# Mutating a minibinder against an actinomycete luciferase-like protein

The target was a luciferase-like domain-containing protein from Actinomycetes.

Target sequence: MRGPRSLAVSGDVADGTLLAEPVTPAYVRQALTHIAPSRPHRLVAYNIASVHDDPAAARAAVRPALEVVGEPDWRPHITPLLFHDELVSLRSRCDSPREFARALPDEWVGQLAVAGTPRQARSRLADLFDAGVSSAVLAPVGSDCLASLNSLAAVL

Starting binder sequence: MIEVGPNVTLKLILFEKDGYYTIELEVETPTGIIYFIFKFPYTTVDREEFLKEAEKFQKRAEEILKKR

A model of the two together, with the target as the first chain:
Amino acid sequence: MRGPRSLAVSGDVADGTLLAEPVTPAYVRQALTHIAPSRPHRLVAYNIASVHDDPAAARAAVRPALEVVGEPDWRPHITPLLFHDELVSLRSRCDSPREFARALPDEWVGQLAVAGTPRQARSRLADLFDAGVSSAVLAPVGSDCLASLNSLAAVL
Amino acid sequence: MIEVGPNVTLKLILFEKDGYYTIELEVETPTGIIYFIFKFPYTTVDREEFLKEAEKFQKRAEEILKKR
Repeated sequence: MRGPRSLAVSGDVADGTLLAEPVTPAYVRQALTHIAPSRPHRLVAYNIASVHDDPAAARAAVRPALEVVGEPDWRPHITPLLFHDELVSLRSRCDSPREFARALPDEWVGQLAVAGTPRQARSRLADLFDAGVSSAVLAPVGSDCLASLNSLAAVL
Repeated sequence: MIEVGPNVTLKLILFEKDGYYTIELEVETPTGIIYFIFKFPYTTVDREEFLKEAEKFQKRAEEILKKR
């Protein structure tokens, strides 16, 4: 699935920046250094999301969306991470992006997506706002949108 | 726990683009703006069905936010 760059979110970055998933607090801080805005800057951060009382279920649900994060084009997203070298090494040992996504430690999955319990998701959102995000965009996985609304609303 | 009280506002945005009907729920909170984005591929719903789902979605979102 390509990350959602909705028209409404695009309108919010008319005088700002939209960051495609995965967006971590470390990536936000690094991006702001490179952007070096001279005035207030709106930063929109997109992440794949899954919220569930069982954090393992939440993280399992987002793994397919993380197949691409080990690929070279995603390196700017990964370089700021403390586990950057380990992630690159893991990808090199996998024969495919799908194998890579299945092999990710759960802890990394929870950092590369907003995926966990409501409390974990709230904490992740707070970290993103503290890093300089103006708008956090959550794109749930799954086909049942009302069920996704119910689970995501627990974050509020 | 983030307190979502009288300073929380809700705005529903509906549009079509790139083979999807999209619902965006914008939630303004004191700490930041959160968007929930929901996409419905054209292969799964037509426009009339999408608008019916969006109406259910709006009512459910209003119920959830009022109970906080």

The structures and binding effects described here, however plausible, were all computed rather than measured.

## 1. F15I and F38M

F15I with F38M: binding was predicted to deteriorate versus the reference, meaning the best design so far (here, the starting binder). On the binder's fourth strand, Phe38 had rested against the target's Pro140, Cys145, Ser148, Leu149 and Leu152. Methionine lost Ser148 and Leu152, and the binder shifted on the target. Position 15, on the second strand, made no lasting target contact with either side chain. The missing ring at 38 was a plausible cause, but this mutant could not separate the mutations.

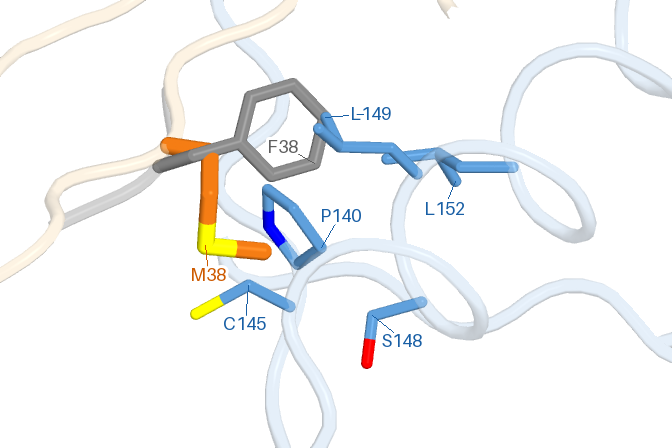
F38M beside the target's Pro140, Cys145, Ser148, Leu149 and Leu152, with the old side chain gray, the new one orange and target residues blue. Only one of the repeated predictions is pictured each time, with dashes for its possible hydrogen bonds; the text counts only contacts that most of the models share.

## 2. I64V and R68L

The I64V/R68L mutant, set against the reference, was predicted to be an equivalent binder. Valine preserved the contact that Ile64, on the binder's helix, had made with the target's Ala153. At the binder's tail, Leu68 settled against the target's Leu156, which arginine had only grazed, while the binder's Val4 lost touch with that residue. The new hydrophobic contact brought no net benefit, and the reference stayed.

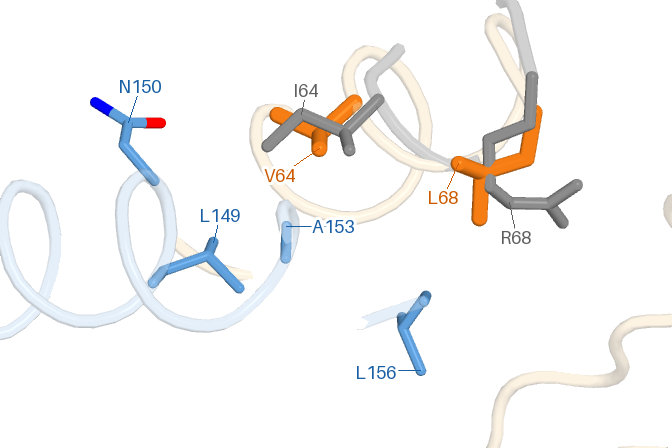
I64V and R68L with the target's Leu149, Asn150, Ala153 and Leu156.

## 3. I2Q and L25N

Within the binder, I2Q and L25N together sharply decreased the predicted affinity. Ile2, on the first strand, had leaned on the target's Arg122, and Leu25, on the third, had brushed its Leu149. Neither polar replacement held a target contact. The binder shifted, and its Phe38 lost the target's Cys145 and Ser148. Removing hydrophobic side chains may have disturbed the sheet that presented Phe38, though neither mutation was tested alone. Both were dropped.

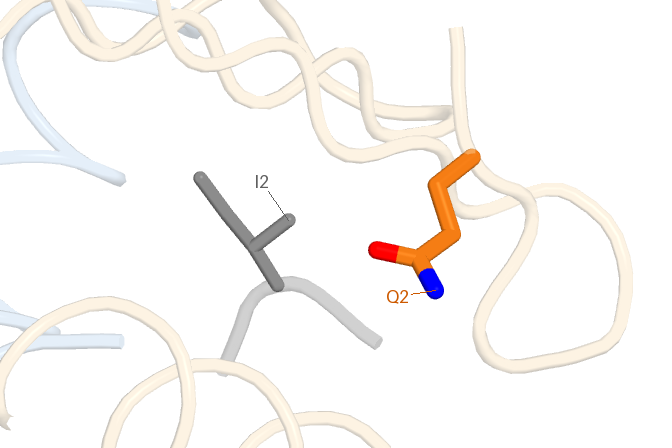
I2Q, with the old binder laid onto the new pose and no target residue near enough to be drawn.

## 4. F38M

F38M alone: predicted binding deteriorated versus the reference. As in mutant 1, methionine reached the target's Pro140, Cys145 and Leu149 but missed Ser148 and Leu152. This time the loss could be assigned to position 38. Methionine is hydrophobic but narrow and flexible, so the patch probably favored the broad, rigid face of a ring. Phe38 was retained.

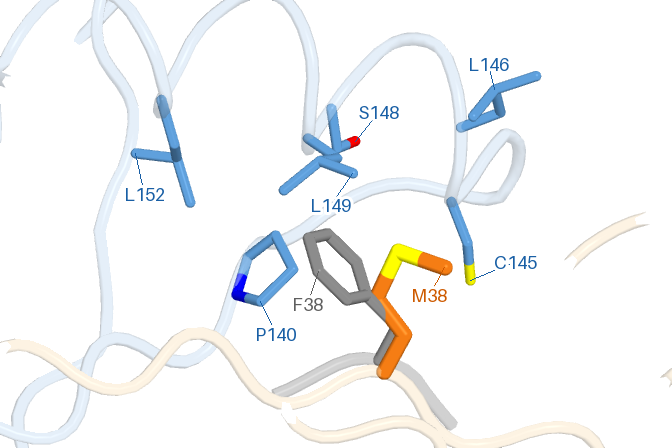
F38M among the target's Pro140, Cys145, Leu146, Ser148, Leu149 and Leu152.

## 5. A61H

The A61H mutant was modelled as a weaker binder than the reference. Ala61, on the binder's helix, had lightly touched the target's Leu149, whereas histidine made no persistent target contact. So small a change in contacts did not explain the result. A bulky, polar ring may have fitted poorly where a methyl group had sat, and alanine stayed.

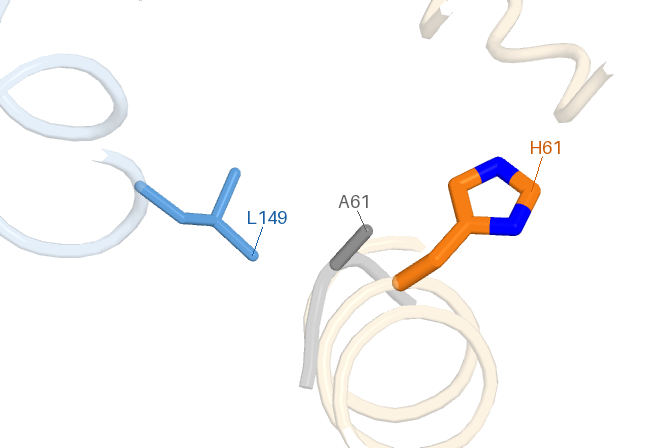
A61H near the target's Leu149.

## 6. F15Y and I34V

The F15Y and I34V mutations together left the binder's predicted affinity essentially unaltered. Tyr15, like Phe15, had no stable contact with the target. On the fourth strand, Val34 kept isoleucine's contacts with the target's Phe129 and Leu138. Both side chains are β-branched and suit a strand, which may be why the shorter one served here. Neither mutation was adopted.

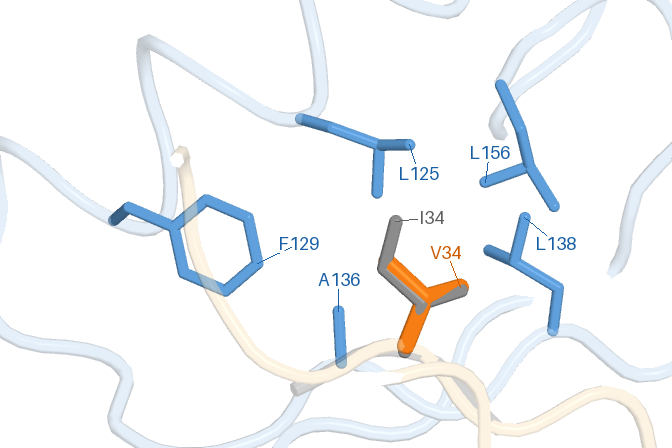
I34V with the target's Leu125, Phe129, Ala136, Leu138 and Leu156.

## 7. T31K

T31K: binding was predicted to improve over the reference. Thr31, in the loop before the binder's fourth strand, had scarcely reached the target's Phe129. Lysine lay against that ring and formed a salt bridge with the target's Asp130, although the binder's Ile34 lost contact with the target's Leu138. Lysine offers both a hydrocarbon stem and a charged tip, and either could have produced the gain. This mutant became the reference.

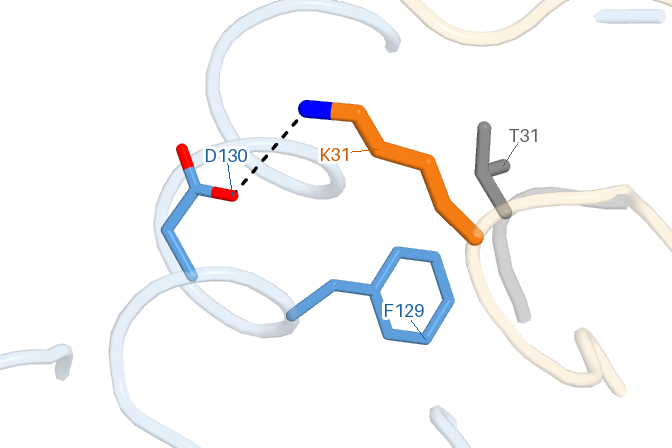
T31K beside the target's Phe129 and Asp130.

## 8. F57H

Set against the new reference, the F57H mutant was computed to be an equivalent binder. Phe57, on the binder's helix, had covered the target's Cys145, Leu146 and Leu149. Histidine kept these contacts and added a hydrogen bond to the Cys145 backbone, while the binder's Phe38 lost the target's Leu152. A smaller, more polar ring seemed able to do the same job, but with no advantage it was not kept.

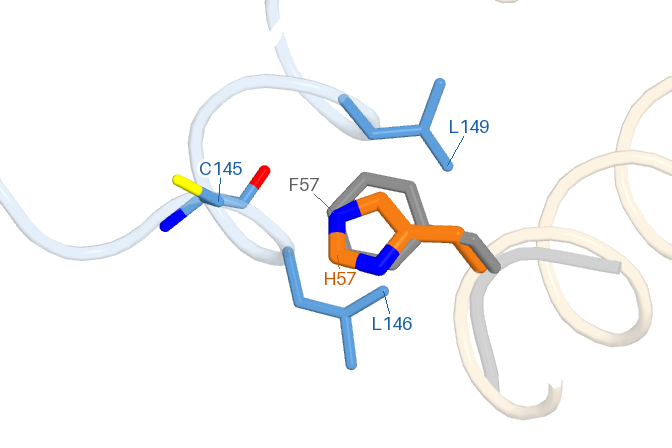
F57H against the target's Cys145, Leu146 and Leu149.

## 9. F40A

Within the binder, F40A greatly decreased the predicted affinity. Phe40, on the fourth strand, had touched the target's Cys145, and alanine could not hold that contact. The binder shifted, its Phe38 lost the target's Ser148 and Leu152, and its Phe57 lost Cys145. The ring at 40 therefore probably braced its aromatic neighbors, a larger role than its own modest contact suggested. Phe40 remained.

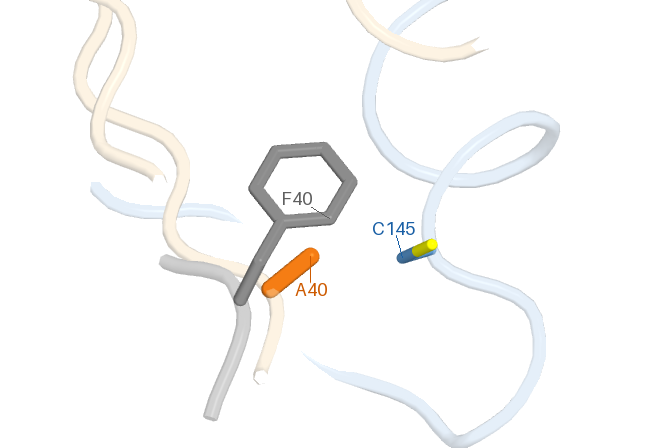
F40A near the target's Cys145.

## 10. K11E and I34V

K11E with I34V: modelled binding deteriorated versus the reference. Position 11, on the binder's second strand, held no target contact as lysine or glutamate. Val34 kept the target's Phe129 and regained Leu138, so the contacts offered no explanation. Because I34V had been tolerated in mutant 6, the charge reversal was the likelier culprit, but it was never isolated. Both mutations were discarded.

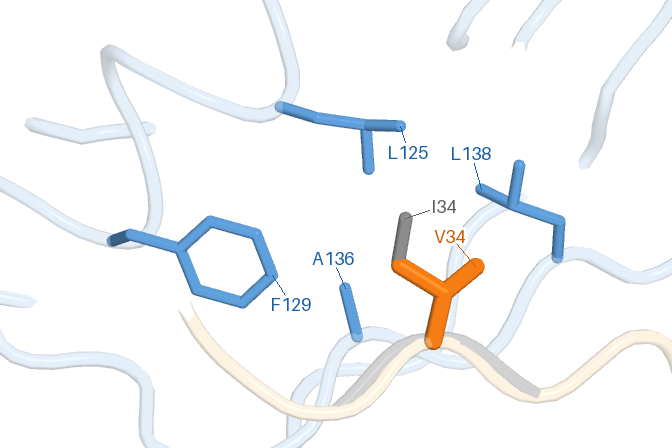
I34V with the target's Leu125, Phe129, Ala136 and Leu138.

## 11. F15Y and K17E

The F15Y/K17E mutant was predicted to bind about as well as the reference. Neither second-strand position had previously engaged the target. Now Tyr15 lay against the target's Arg5, while Glu17 touched its Arg2 and formed a salt bridge with Arg5. The binder's Glu24 also met the target's Pro4 and hydrogen-bonded to the Arg5 backbone. These contacts at the target's N-terminus may have been too exposed or mobile to count for much, and the reference stood.

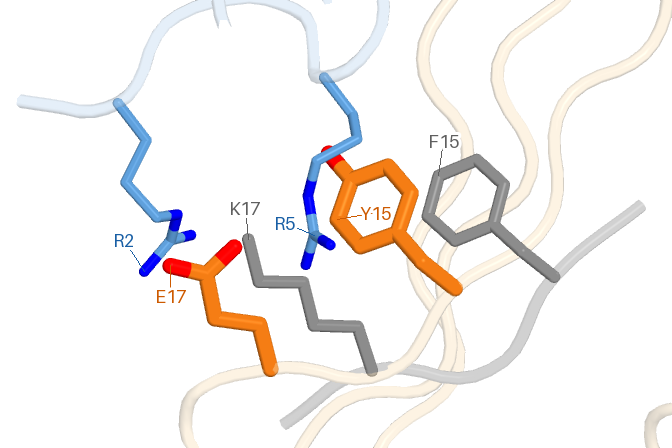
K17E and F15Y with the target's Arg2 and Arg5.

## 12. E24L and K31Q

The E24L and K31Q mutations together increased the binder's predicted affinity. Position 24, on the third strand, had no lasting target contact before or after. Gln31 still lay against the target's Phe129 but gave up the salt bridge to Asp130, and the binder's Phe36 gained the target's Ala153.

The salt bridge was thus dispensable in this combination, suggesting that reaching Phe129 was what lysine and glutamine both offered over threonine. Leucine may have stabilized the binder's sheet, but neither mutation could be credited alone. Both were carried into the new reference.

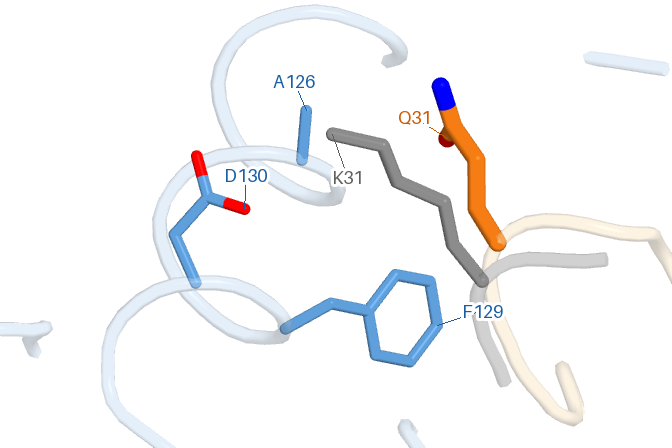
K31Q beside the target's Ala126, Phe129 and Asp130.

## 13. I33T

I33T: predicted binding held steady versus the reference. Ile33, on the binder's fourth strand, had made backbone-to-backbone hydrogen bonds with the target's Ser134 and Ala136 and touched Ser135. Threonine preserved all of this. Such strand pairing runs through the main chain, which probably explained why another β-branched residue sufficed despite its polarity. Isoleucine stayed.

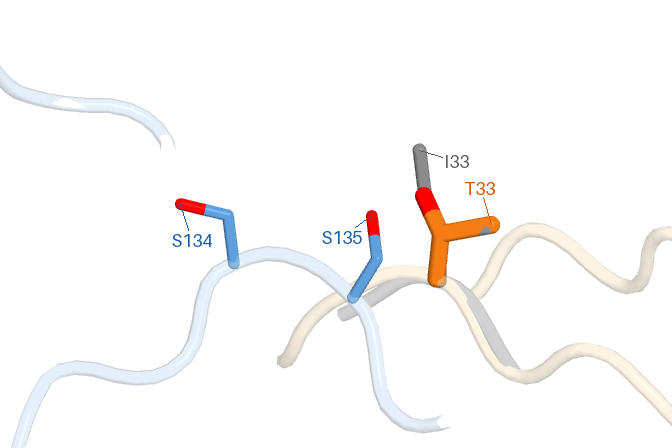
I33T alongside the target's Ser134 and Ser135.

## 14. F57H

The F57H mutant, now built on the Leu24/Gln31 reference, was again predicted to be an equivalent binder. Histidine matched phenylalanine's contacts with the target's Cys145, Leu146 and Leu149, this time without the hydrogen bond seen in mutant 8. The same outcome with and without that bond suggested that covering the patch mattered more. Phe57 was retained.

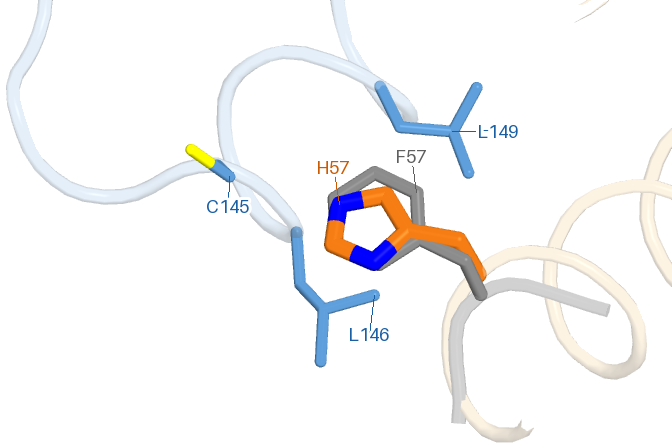
F57H with the target's Cys145, Leu146 and Leu149.

## 15. F38L

Within the binder, F38L caused a large decrease in predicted affinity. Leucine kept the target's Pro140 and Cys145 but lost Ser148, Leu149 and Leu152. The binder's Phe36, Lys56 and Phe57 also lost contacts along the same stretch of the target. Methionine had at least reached Leu149, and both results suggested that hydrophobicity could not replace the ring's reach and breadth. Phe38 stayed.

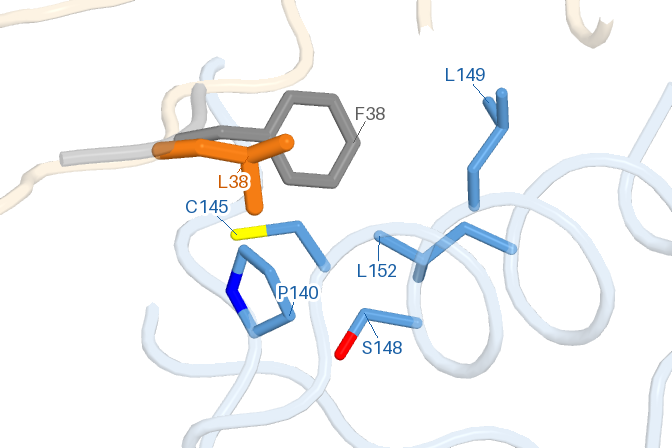
F38L among the target's Pro140, Cys145, Ser148, Leu149 and Leu152.

## 16. I33T and I64L

I33T with I64L: binding was expected to hold steady versus the reference. Thr33 again kept the backbone pairing with the target's Ser134 and Ala136 and the contact with Ser135. On the binder's helix, Leu64 met the target's Leu149 and Ala153 just as isoleucine had. The pair conserved the existing contacts and was not adopted.

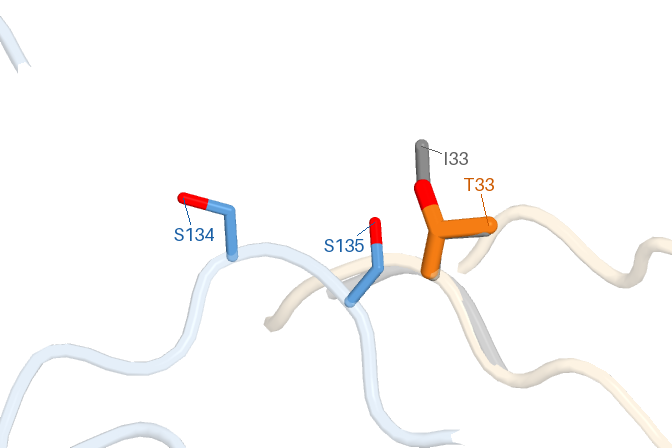
I33T next to the target's Ser134 and Ser135.

## 17. I64L

The I64L mutant, set against the reference, was modelled as an equivalent binder. Leucine again preserved the contacts with the target's Leu149 and Ala153, indicating that mutant 16 had not hidden opposing effects. Together with valine in mutant 2, this suggested that the site accepted aliphatic side chains of several shapes. Ile64 remained.

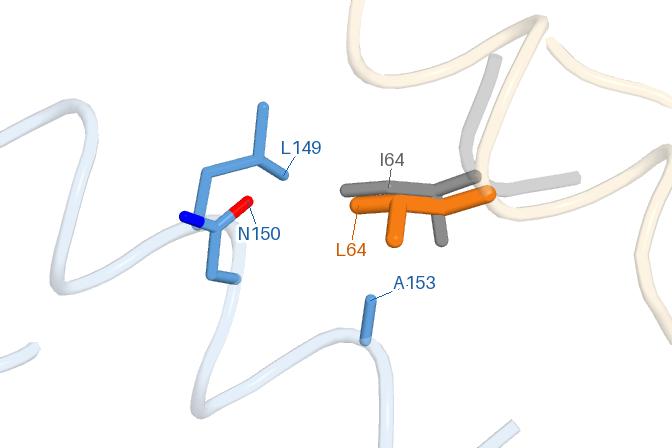
I64L with the target's Leu149, Asn150 and Ala153.

## 18. K39R

Within the binder, K39R did not appreciably alter the predicted affinity. Lys39, on the fourth strand, had grazed the target's Cys145, and arginine grazed its Tyr46 instead. The swap conserved the positive charge and traded one marginal contact for another, so the reference was unchanged.

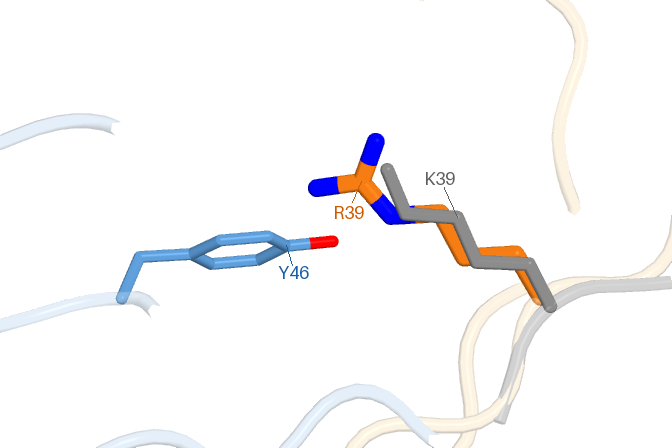
K39R near the target's Tyr46.

## The best design and what the target favored

The best design was mutant 12, which differed from the start by E24L and T31Q. It was predicted to bind far better than the starting binder, with a confidently modelled interface.

Final binder sequence: MIEVGPNVTLKLILFEKDGYYTILLEVETPQGIIYFIFKFPYTTVDREEFLKEAEKFQKRAEEILKKR

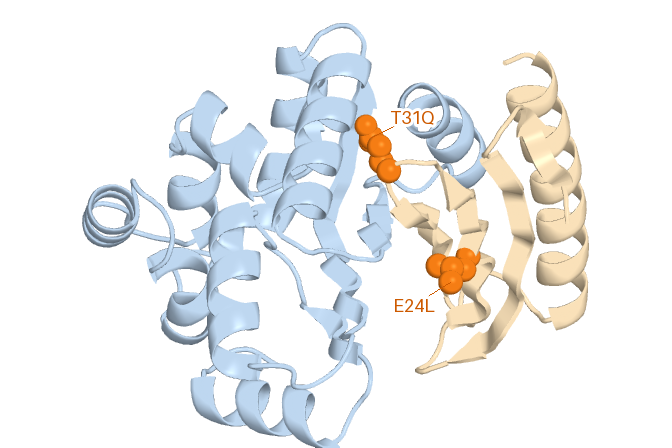
The final complex, with the target pale blue, the binder pale orange and the side chains that differ from the start as orange spheres.

The predictions favored a binder strand paired with the target's Ser134 to Leu138, through the backbones of binder residues Ile33, Tyr35 and Ile37. Position 33 accepted either isoleucine or threonine. Beside this pairing, the binder's Phe36, Phe38 and Phe40 covered a largely hydrophobic surface running from the target's Leu138 and Pro140 along Cys145 to Leu156. Phenylalanine was preferred over both alternatives tried at 38 and over alanine at 40, while Phe36 went untested.

The binder's helix was more forgiving, accepting phenylalanine or histidine at 57 and several aliphatic residues at 64, although alanine was favored over histidine at 61. In the loop, the models favored a side chain at 31 long enough to reach the target's Phe129, with the best design pairing glutamine there with leucine at 24.

The predictions argued against replacing the rings at 38 and 40 with smaller side chains, making 2 and 25 polar together, or combining K11E with I34V. Extra polar contacts with the target's N-terminus earned no predicted gain, so the models favored keeping the paired strand and its aromatic packing intact over adding contacts at the edges.